The starting binder is a minibinder of 87 residues. Target and binder are each numbered along their own chain.

Target, a helix-turn-helix protein from Chromobacteriaceae (possibly one domain of it): MNMGTRIREEREALGLTQEELARRAGVSRTMISEIEKDPNRGTTRLVAIARALKVEPAYLESGKEPKHPAIDPLASYVSASSLDDLAQKLIGKGDKEIAKLLQRILELKSRK
Starting binder: SPERARIPLAGGVTLDLALYPDGRLTATVDGEVLPLEEDVEEEEDDDRELNRYTFDDDEGNRLVFTVRRDGNRVELNIVLWPARPRQ

The two are predicted to dock like this:
């Protein structure tokens, strides 16, 4: 797996389009498209892209662990390899912000 | 035949998830089905399946669930994007 493929996989995991990733990383959409297709394209923007994807730059560049920063200042991201794995992570996390948003979604639904 | 999980969250909220063999995800909170918009996107030269479910509230917060399937492997993600601060 190369850098471009890792960038695409992480972008898709976050539900971002190429345009949205580009905007968050401060680069053009064309640059994101080219990097995802051509792994040998060097970039001085790797750190910005990694930050937008919430992963370590070294993971994107070479696949070197750890994939995620040791401290996640926006601790509202959970990734899992099964439904049971997801459940255990969400239960252990106790994320109040996800719970609040879910309740808000239900309130908005009920107004219809 | 769907896989199911019941997830107690903070504040007494219970999230119930059902993941179907075709990758479809449904979510219920305290017995009410969440009205997540389903969006299936594929890259032109990528045969992997990605199901995306999003909700934006009236303040600009976005909740995203994704299910990515590659053969028998599955990756599930939940992301909360907080609303941007006003300038």
């Amino acid at each position: 797996m190369n850098m471009g493929t890792r960038i695409r996989e992480e972008r898709e995991a976050l539900g971002l389009t190429q345009e949205e990733l580009a905007r968050r990383a401060g680069v053009s959409r064309t640059m994101i498209s080219e990097i995802e297709k051509d792994p040998n394209r060097g970039t001085t923007r790797l750190v910005a892209i990694a930050r937008a994807l919430k992963v370590e730059p070294a993971y994107l560049e070479s696949g070197k662990e750890p994939k995620h920063p040791a401290i996640d200042p926006l601790a509202s991201y959970v990734s899992a390899s099964s439904l049971d794995d997801l459940a255990q992570k969400l239960i252990g996390k106790g994320d109040k912000e996800i719970a609040k948003l879910l309740q808000r979604i239900l309130e908005l639904k009920s107004r219809k | 035949s769907p896989e199911r999980a019941r997830i107690p969250l903070a504040g007494g909220v219970t999230l119930d998830l059902a993941l179907y063999p075709d990758g479809r995800l449904t979510a219920t909170v305290d017995g009410e089905v969440l009205p997540l918009e389903e969006d299936v996107e594929e890259e032109e030269d990528d045969d992997r399946e990605l199901n995306r479910y999003t909700f934006d509230d009236d303040e600009g917060n976005r909740l995203v669930f994704t299910v990515r399937r590659d053969g028998n492997r599955v990756e599930l993600n939940i992301v909360l994007w907080p609303a941007r601060p006003r300038q």

The binder is modelled as seven strands joined by loops, and it meets three kinds of target surface. The first is a greasy helical face running from Leu83 through Leu90 and Ile98 to Ile105 and Leu106. The second is a charged helix carrying Arg8, Glu9, Arg11 and Glu12. The third is a short strand, Val78 to Ala80, which pairs with binder strand 7. Structures and outcomes alike are computed: every effect described here comes from a model's estimate of the interface, and no experiment has tested it.

## Leu76→Tyr and Ile78→Ala

Both edits fall on binder strand 7, beside the target strand. Together they are predicted to stabilize the complex, and the variant becomes the best design so far. Leu76 pairs backbone to backbone with target Ala80 and packs on Ser82, Leu83 and Leu86. Tyr76 keeps that pairing and covers Ala80, Ser81, Ser82 and Leu86. Ala78 keeps the backbone pairing with Val78 but gives up Leu86, holding only Leu90. A tyrosine, part aromatic and part polar, probably suits this mixed patch of serines and leucines, though the two edits are not separated.

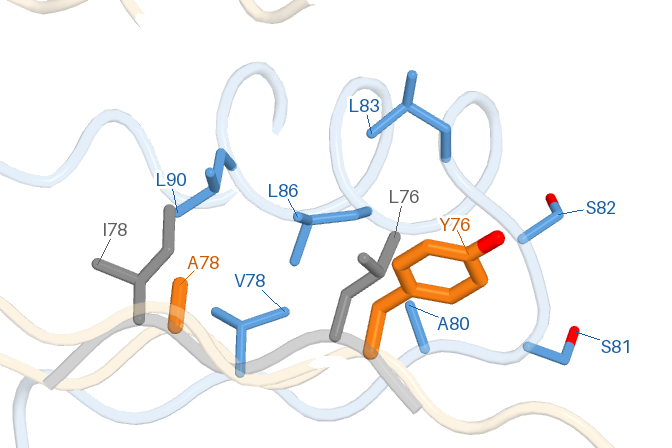
Close-up of Leu76→Tyr and Ile78→Ala, with the old side chains in gray, the new ones in orange and target residues, including Val78, Ala80, Ser82 and Leu86, in blue. These views use one predicted model apiece and draw its polar contacts as dashes; the text counts only contacts that most of the models share.

## Arg84→Lys

This edit swaps one positive residue for another in the loop after strand 7. Predicted binding is essentially unchanged, and the best design so far stays in place. Arg84 sits near target Arg24, a pairing of like charges, while Lys84 makes no steady contact. With charge preserved and little touching the target on either side of the edit, a neutral result is unsurprising.

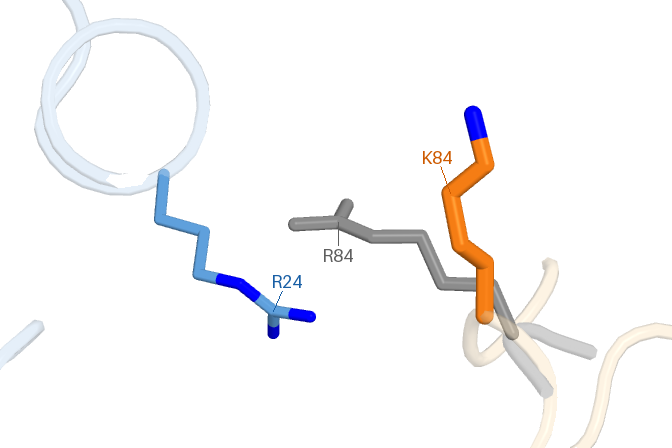
Close-up of Arg84→Lys near target Arg24.

## Glu43→Ile, Leu50→Asn and Val74→Met

The edits fall on strands 4, 5 and 7. The variant ranks far lower in silico and is set aside. Before the change, Glu43 forms a salt bridge with target Arg8, Leu50 packs on Glu12, and Val74 makes only marginal contact with Ala80 and Ser81. Afterwards the model gives no binding pose that can be trusted, so the new contacts cannot be read. Isoleucine has no charge to offer Arg8, which may contribute, but the three edits cannot be told apart.

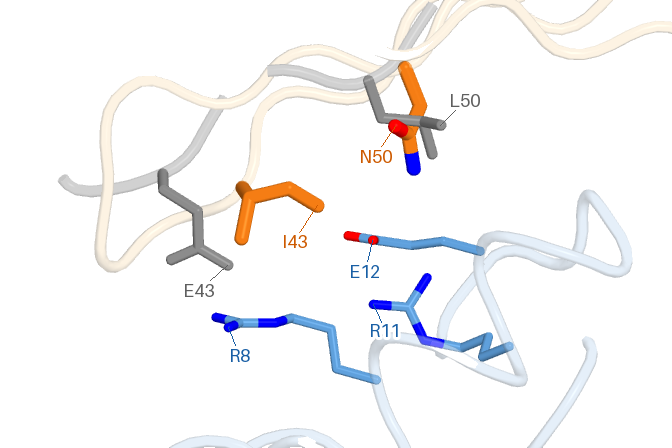
Close-up of Glu43→Ile and Leu50→Asn near target Arg8, Arg11 and Glu12.

## Leu17→Val

Residue 17 is on strand 2, facing the greasy helix. This single edit is predicted to destabilize the complex severely, and it is not kept. Leu17 packs on target Leu83; with Val17 the model no longer settles on a reliable pose. Valine is shorter and may fill the space against Leu83 less well, although one lost contact hardly accounts for so large a drop.

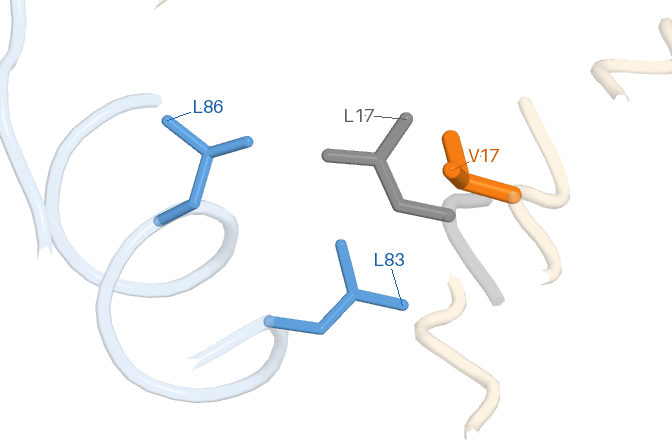
Close-up of Leu17→Val near target Leu83 and Leu86.

## Val13→Thr, Glu32→Leu and Asp70→Glu

Here a strand 2 residue, a loop residue and a strand 6 residue change together. Computed binding goes down by a large margin, and the best design so far is retained. Val13 packs on target Leu102 and Gln103, Glu32 forms a salt bridge with Lys109 while packing on Leu106, and Asp70 lies close to the like-charged Glu9. None of the replacements can be placed with confidence. Leu32 cannot pair with Lys109, and Thr13 is more polar against a greasy surface; either could matter, but neither is isolated.

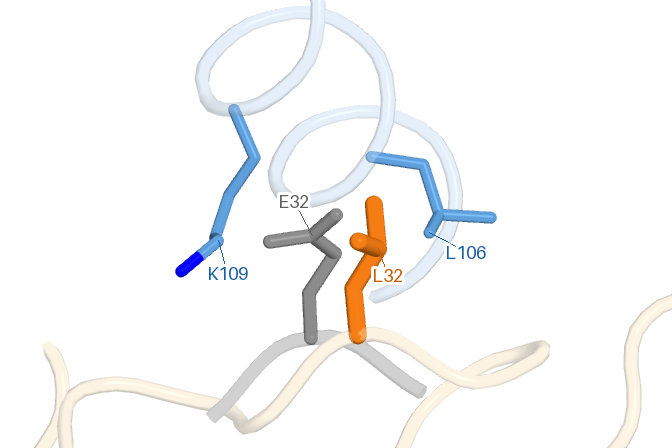
Close-up of Glu32→Leu near target Leu106 and Lys109.

## Asn61→Trp

Residue 61 is on strand 6, where Asn61 packs on target Leu101. The variant underperforms the best design so far in silico and is dropped. The model offers no dependable pose for Trp61, so its contacts are unknown. Tryptophan is far larger than asparagine, and the likeliest explanation is that this spot has no room for it.

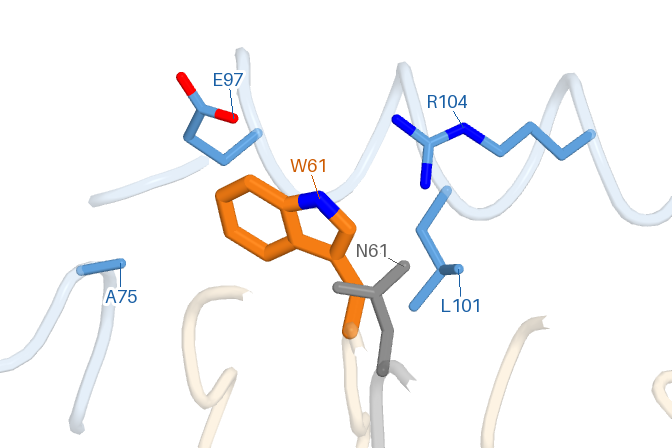
Close-up of Asn61→Trp near target Ala75, Glu97, Leu101 and Arg104.

## Phe55→Leu

This edit on strand 5 replaces an aromatic ring with a smaller aliphatic side chain. It outperforms in silico and is carried forward as the best design so far. Phe55 packs on target Leu101 and Ile105, whereas Leu55 keeps only Ile105. Nearby, Val13 regains Ala99, Pro35 regains Ile105 and Asp58 reaches Leu108, while Asp30, Leu34 and Asn61 each lose a contact. The gain therefore does not come from more contact at residue 55 itself; the smaller side chain may let its neighbours settle better.

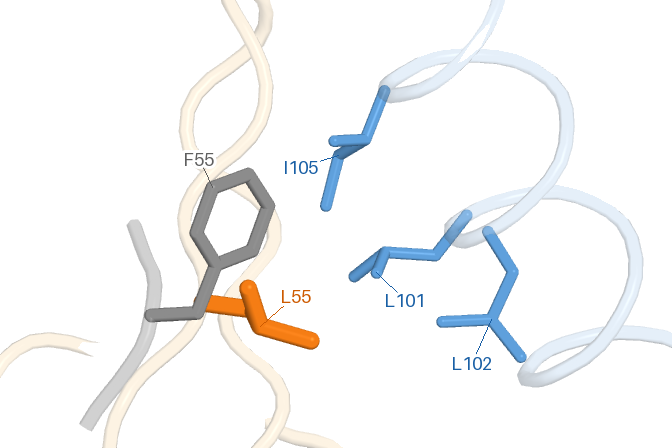
Close-up of Phe55→Leu near target Leu101, Leu102 and Ile105.

## Gly11→Leu, Glu38→Gln and Val79→Asn

These edits touch a loop, strand 4 and strand 7. As a set they raise predicted binding, giving a new best design so far. Gly11 hardly meets the target, while Leu11 packs on Lys96, Ala99 and Gln103. Residue 38 has no steady contact before or after. Val79 packs on Leu14 and Tyr77; Asn79 keeps Tyr77 and adds side-chain hydrogen bonds to the backbone of Pro73 and Tyr77. These gains coincide with the loss of salt bridges from binder Glu41 to Arg11 and from Asp46 to Arg8. New greasy contact at 11 and new polar contact at 79 plausibly outweigh them, in proportions that remain unknown.

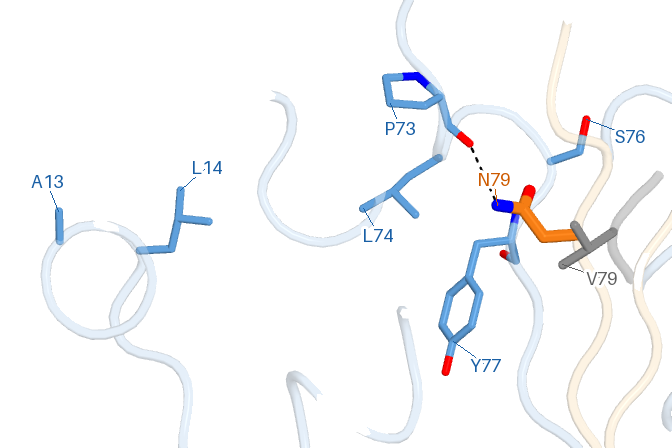
Close-up of Val79→Asn near target residues including Ala13, Leu14, Ser76 and Tyr77.

## Glu44→Arg and Glu75→Thr

One edit is in the loop after strand 4, the other on strand 7. Together they are predicted to destabilize the complex, so the best design so far stands. Glu44 lies near the like-charged target Glu34, and Arg44 finds no steady partner. Glu75 forms a salt bridge with Arg23 and a hydrogen bond with Ser79; Thr75 only grazes Ser79 and Ala80. Threonine has no charge for Arg23, a reasonable cause of the decline, but the binder also shifts on the target and the edits are not separated.

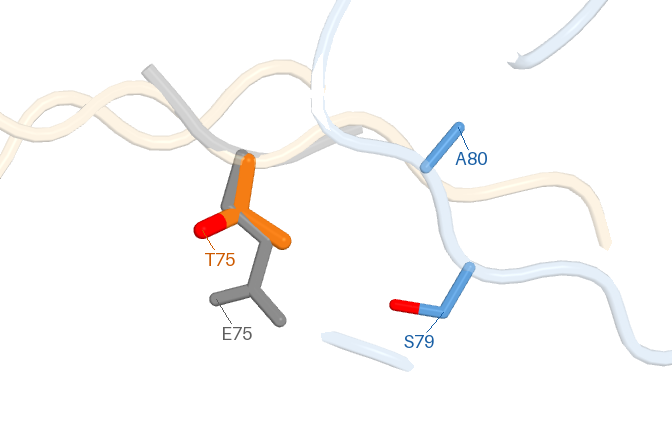
Close-up of Glu75→Thr near target Ser79 and Ala80, with the old binder laid onto the new pose.

## Tyr53→Phe and Glu75→Thr

The strand 7 edit returns, now beside a change on strand 5. The variant ranks lower, and nothing is carried forward. Residue 53 makes no steady contact as tyrosine or phenylalanine. Thr75 again gives up the salt bridge with target Arg23 and the hydrogen bond with Ser79. Binder Glu41 and Asp46 gain salt bridges with Arg11 and Arg8, yet these do not rescue the prediction.

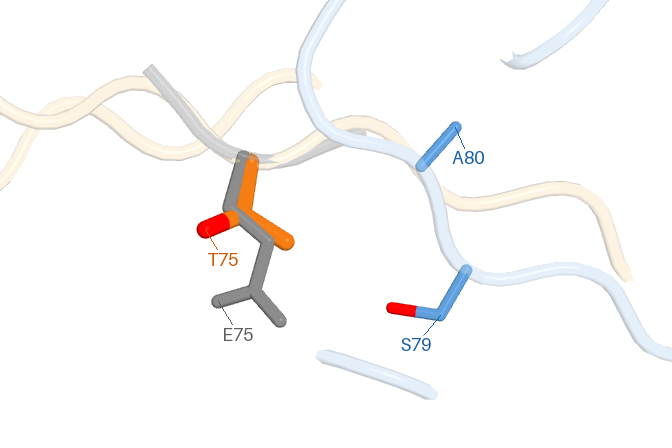
Close-up of Glu75→Thr near target Ser79 and Ala80, with the old binder laid onto the new pose.

## Tyr53→Phe

The strand 5 edit now stands alone. It leaves computed binding about level, and the best design so far does not change. Neither side chain touches the target steadily, so removing tyrosine's hydroxyl group costs no contact. Set beside the preceding variant, this result points to Glu75→Thr as the source of that variant's decline, at least in this background.

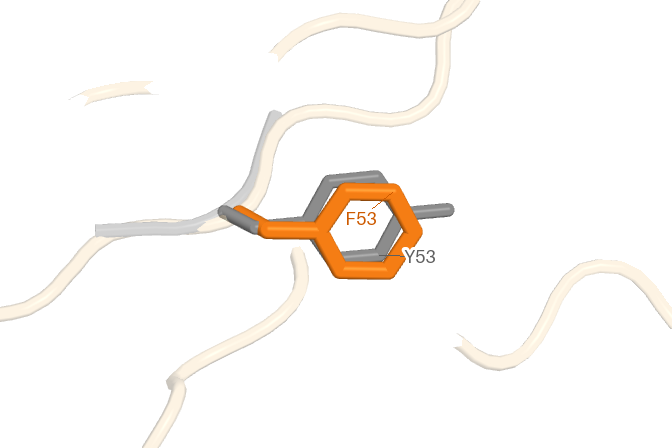
Close-up of Tyr53→Phe, with no target residue near enough to be drawn.

## Leu63→Met, Asp70→Glu and Glu75→Thr

Two edits on strand 6 join the familiar one on strand 7. This combination underperforms in silico and is not adopted. Met63 packs on target Ile98 and Leu101 just as Leu63 does. Glu70 comes close to Glu9, where like charges should repel, and Thr75 loses its partners Arg23 and Ser79 once more. The pose also shifts. Both the repulsion and the lost salt bridge are plausible contributors.

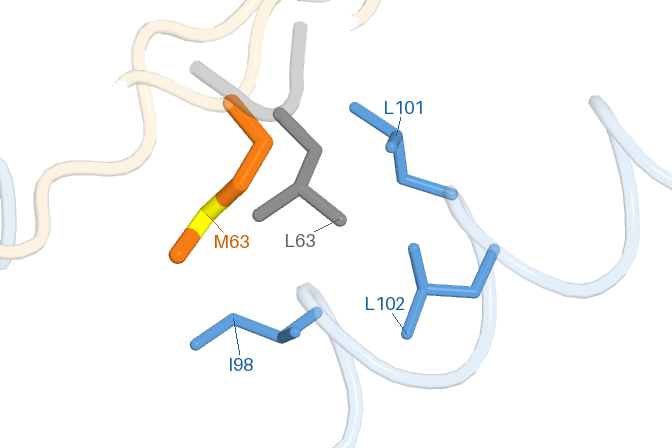
Close-up of Leu63→Met near target Ile98, Leu101 and Leu102.

## Glu43→Asp, Leu63→Met and Glu75→Thr

Two of these edits match the preceding set, but Asp70 is untouched and residue 43 on strand 4 changes instead. The variant is predicted to stabilize the complex and becomes the best design so far. Glu43 forms a hydrogen bond with target Thr30, while Asp43 only skirts Arg8. Met63 again holds Ile98 and Leu101, and Thr75 again loses Arg23. Elsewhere, binder Glu41 regains its salt bridge with Arg11. That may compensate for part of the loss, but the same bridge also appears in weaker-ranked variants, so the contacts do not fully explain the gain.

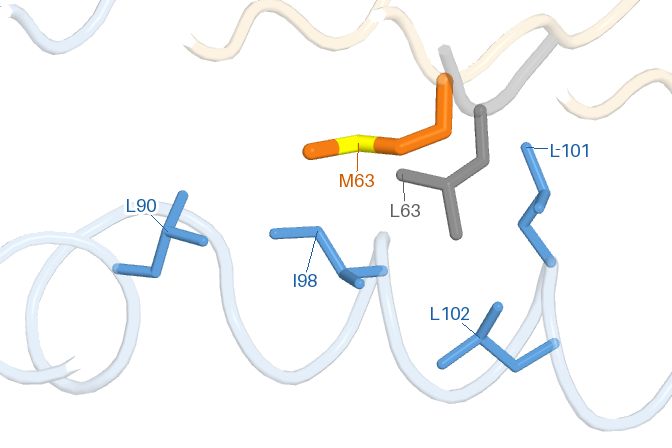
Close-up of Leu63→Met near target Leu90, Ile98, Leu101 and Leu102.

## Ala10→Gly, Tyr76→Leu and Asn79→Pro

One edit is on strand 1 and two are on strand 7. Predicted binding falls steeply, and the variant is rejected. Ala10 packs on target Asp95 and Lys96. Tyr76 covers Ala80 to Leu83 and Leu86, and Asn79 forms hydrogen bonds with Ser76 and the backbone of Leu14. No trustworthy pose remains after the change. Proline's side chain cannot make asparagine's hydrogen bonds, one likely loss among three entangled edits.

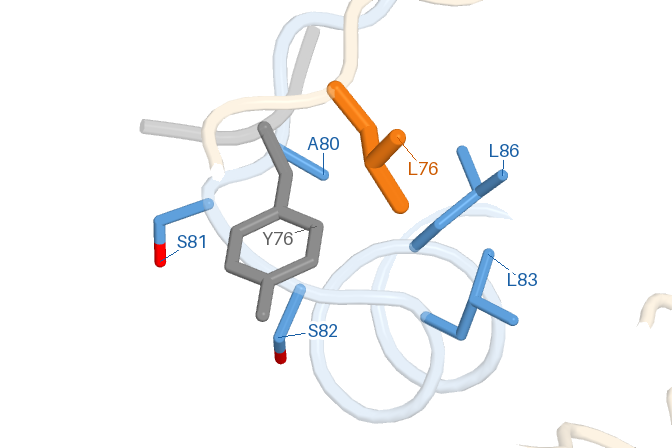
Close-up of Tyr76→Leu near target Ala80, Ser81, Ser82, Leu83 and Leu86.

## Arg84→Glu

The loop residue after strand 7 changes again, this time reversing its charge. The variant ranks far below the best design so far and is discarded. Arg84 has no steady contact, while Glu84 forms a salt bridge with target Arg24. That contact should help, so it does not explain the result. Glu3 and Leu9, at the other end of the interface, lose contacts with Leu83, Asp95 and Ala99, but why they do so is unclear.

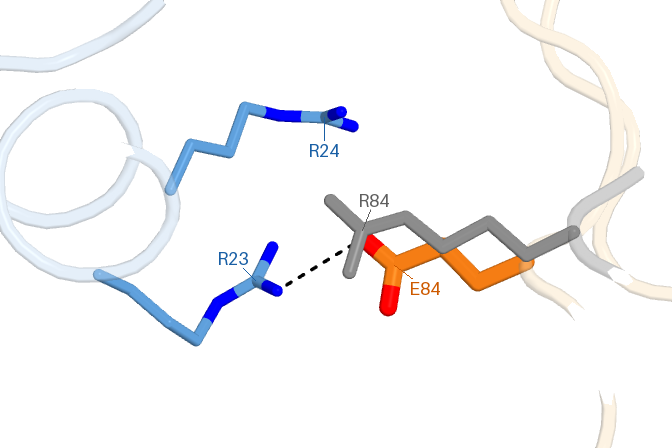
Close-up of Arg84→Glu near target Arg23 and Arg24.

## Ala5→Tyr

Residue 5 is on strand 1, against the greasy helix. The edit is predicted to destabilize the complex strongly, and the best design so far is kept. Ala5 packs on target Leu83; Tyr5 touches Leu83, Asp84 and Ala87. Despite this wider contact, binder Glu3 loses its hold on Leu83 and Leu9 loses Asp95. The bulky ring probably crowds a place that suits a small residue.

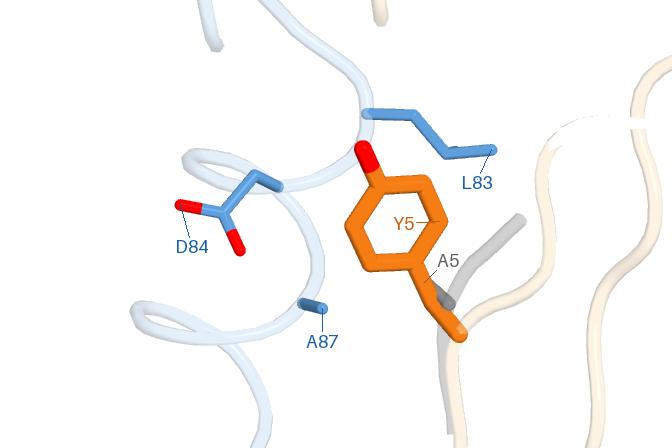
Close-up of Ala5→Tyr near target Leu83, Asp84 and Ala87.

## The overall best design

The highest-ranked design is the variant that introduced Asp43, Met63 and Thr75. It also carries Leu11, Gln38, Leu55, Tyr76, Ala78 and Asn79, and it is predicted to bind far better than the starting binder.

Final binder: SPERARIPLALGVTLDLALYPDGRLTATVDGEVLPLEQDVEEDEDDDRELNRYTLDDDEGNRMVFTVRRDGNRVTYNANLWPARPRQ

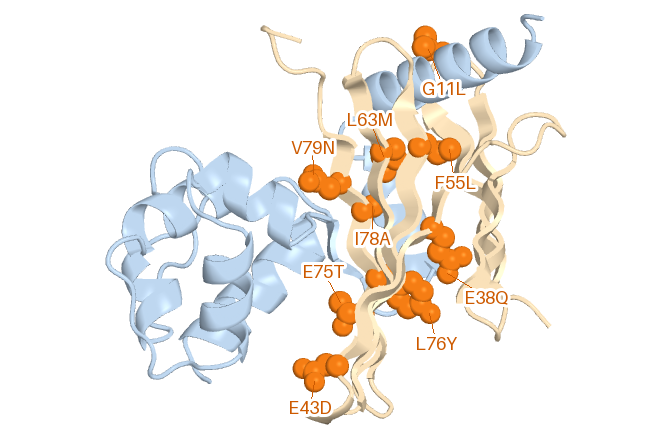
The whole final complex, with the target in pale blue, the binder in pale orange and the side chains that differ from the start as orange spheres.

## What this target wants from a binder

The predictions favor a closely fitted greasy core. Leu17 should stay leucine against target Leu83, and residue 5 should stay small. Leucine outranks phenylalanine at 55, facing Ile105, and tryptophan is disfavored at 61. Leu11 adds contact along Lys96, Ala99 and Gln103, though its benefit is known only within a set. At 63, leucine and methionine make the same contacts, and neither is shown to be superior.

Along strand 7, Tyr76 and Asn79 suit the mixed polar and greasy edge around Ser76 to Leu86, again as parts of sets; leucine and proline there belong to a variant that fails badly in the model. Acidic residues have partners at 32 (Lys109), 41 (Arg11), 58 (Arg104) and 75 (Arg23). The last is a qualified case: Thr75 appears costly when added to Phe53, yet it is present in the best design, so Glu75 merits a fresh test there. Residue 84 tolerates arginine or lysine but not glutamate, and residue 53 accepts tyrosine or phenylalanine. Glutamate at 70 appears only in variants that rank lower, always with other edits, so caution near target Glu9 is sensible but unproven.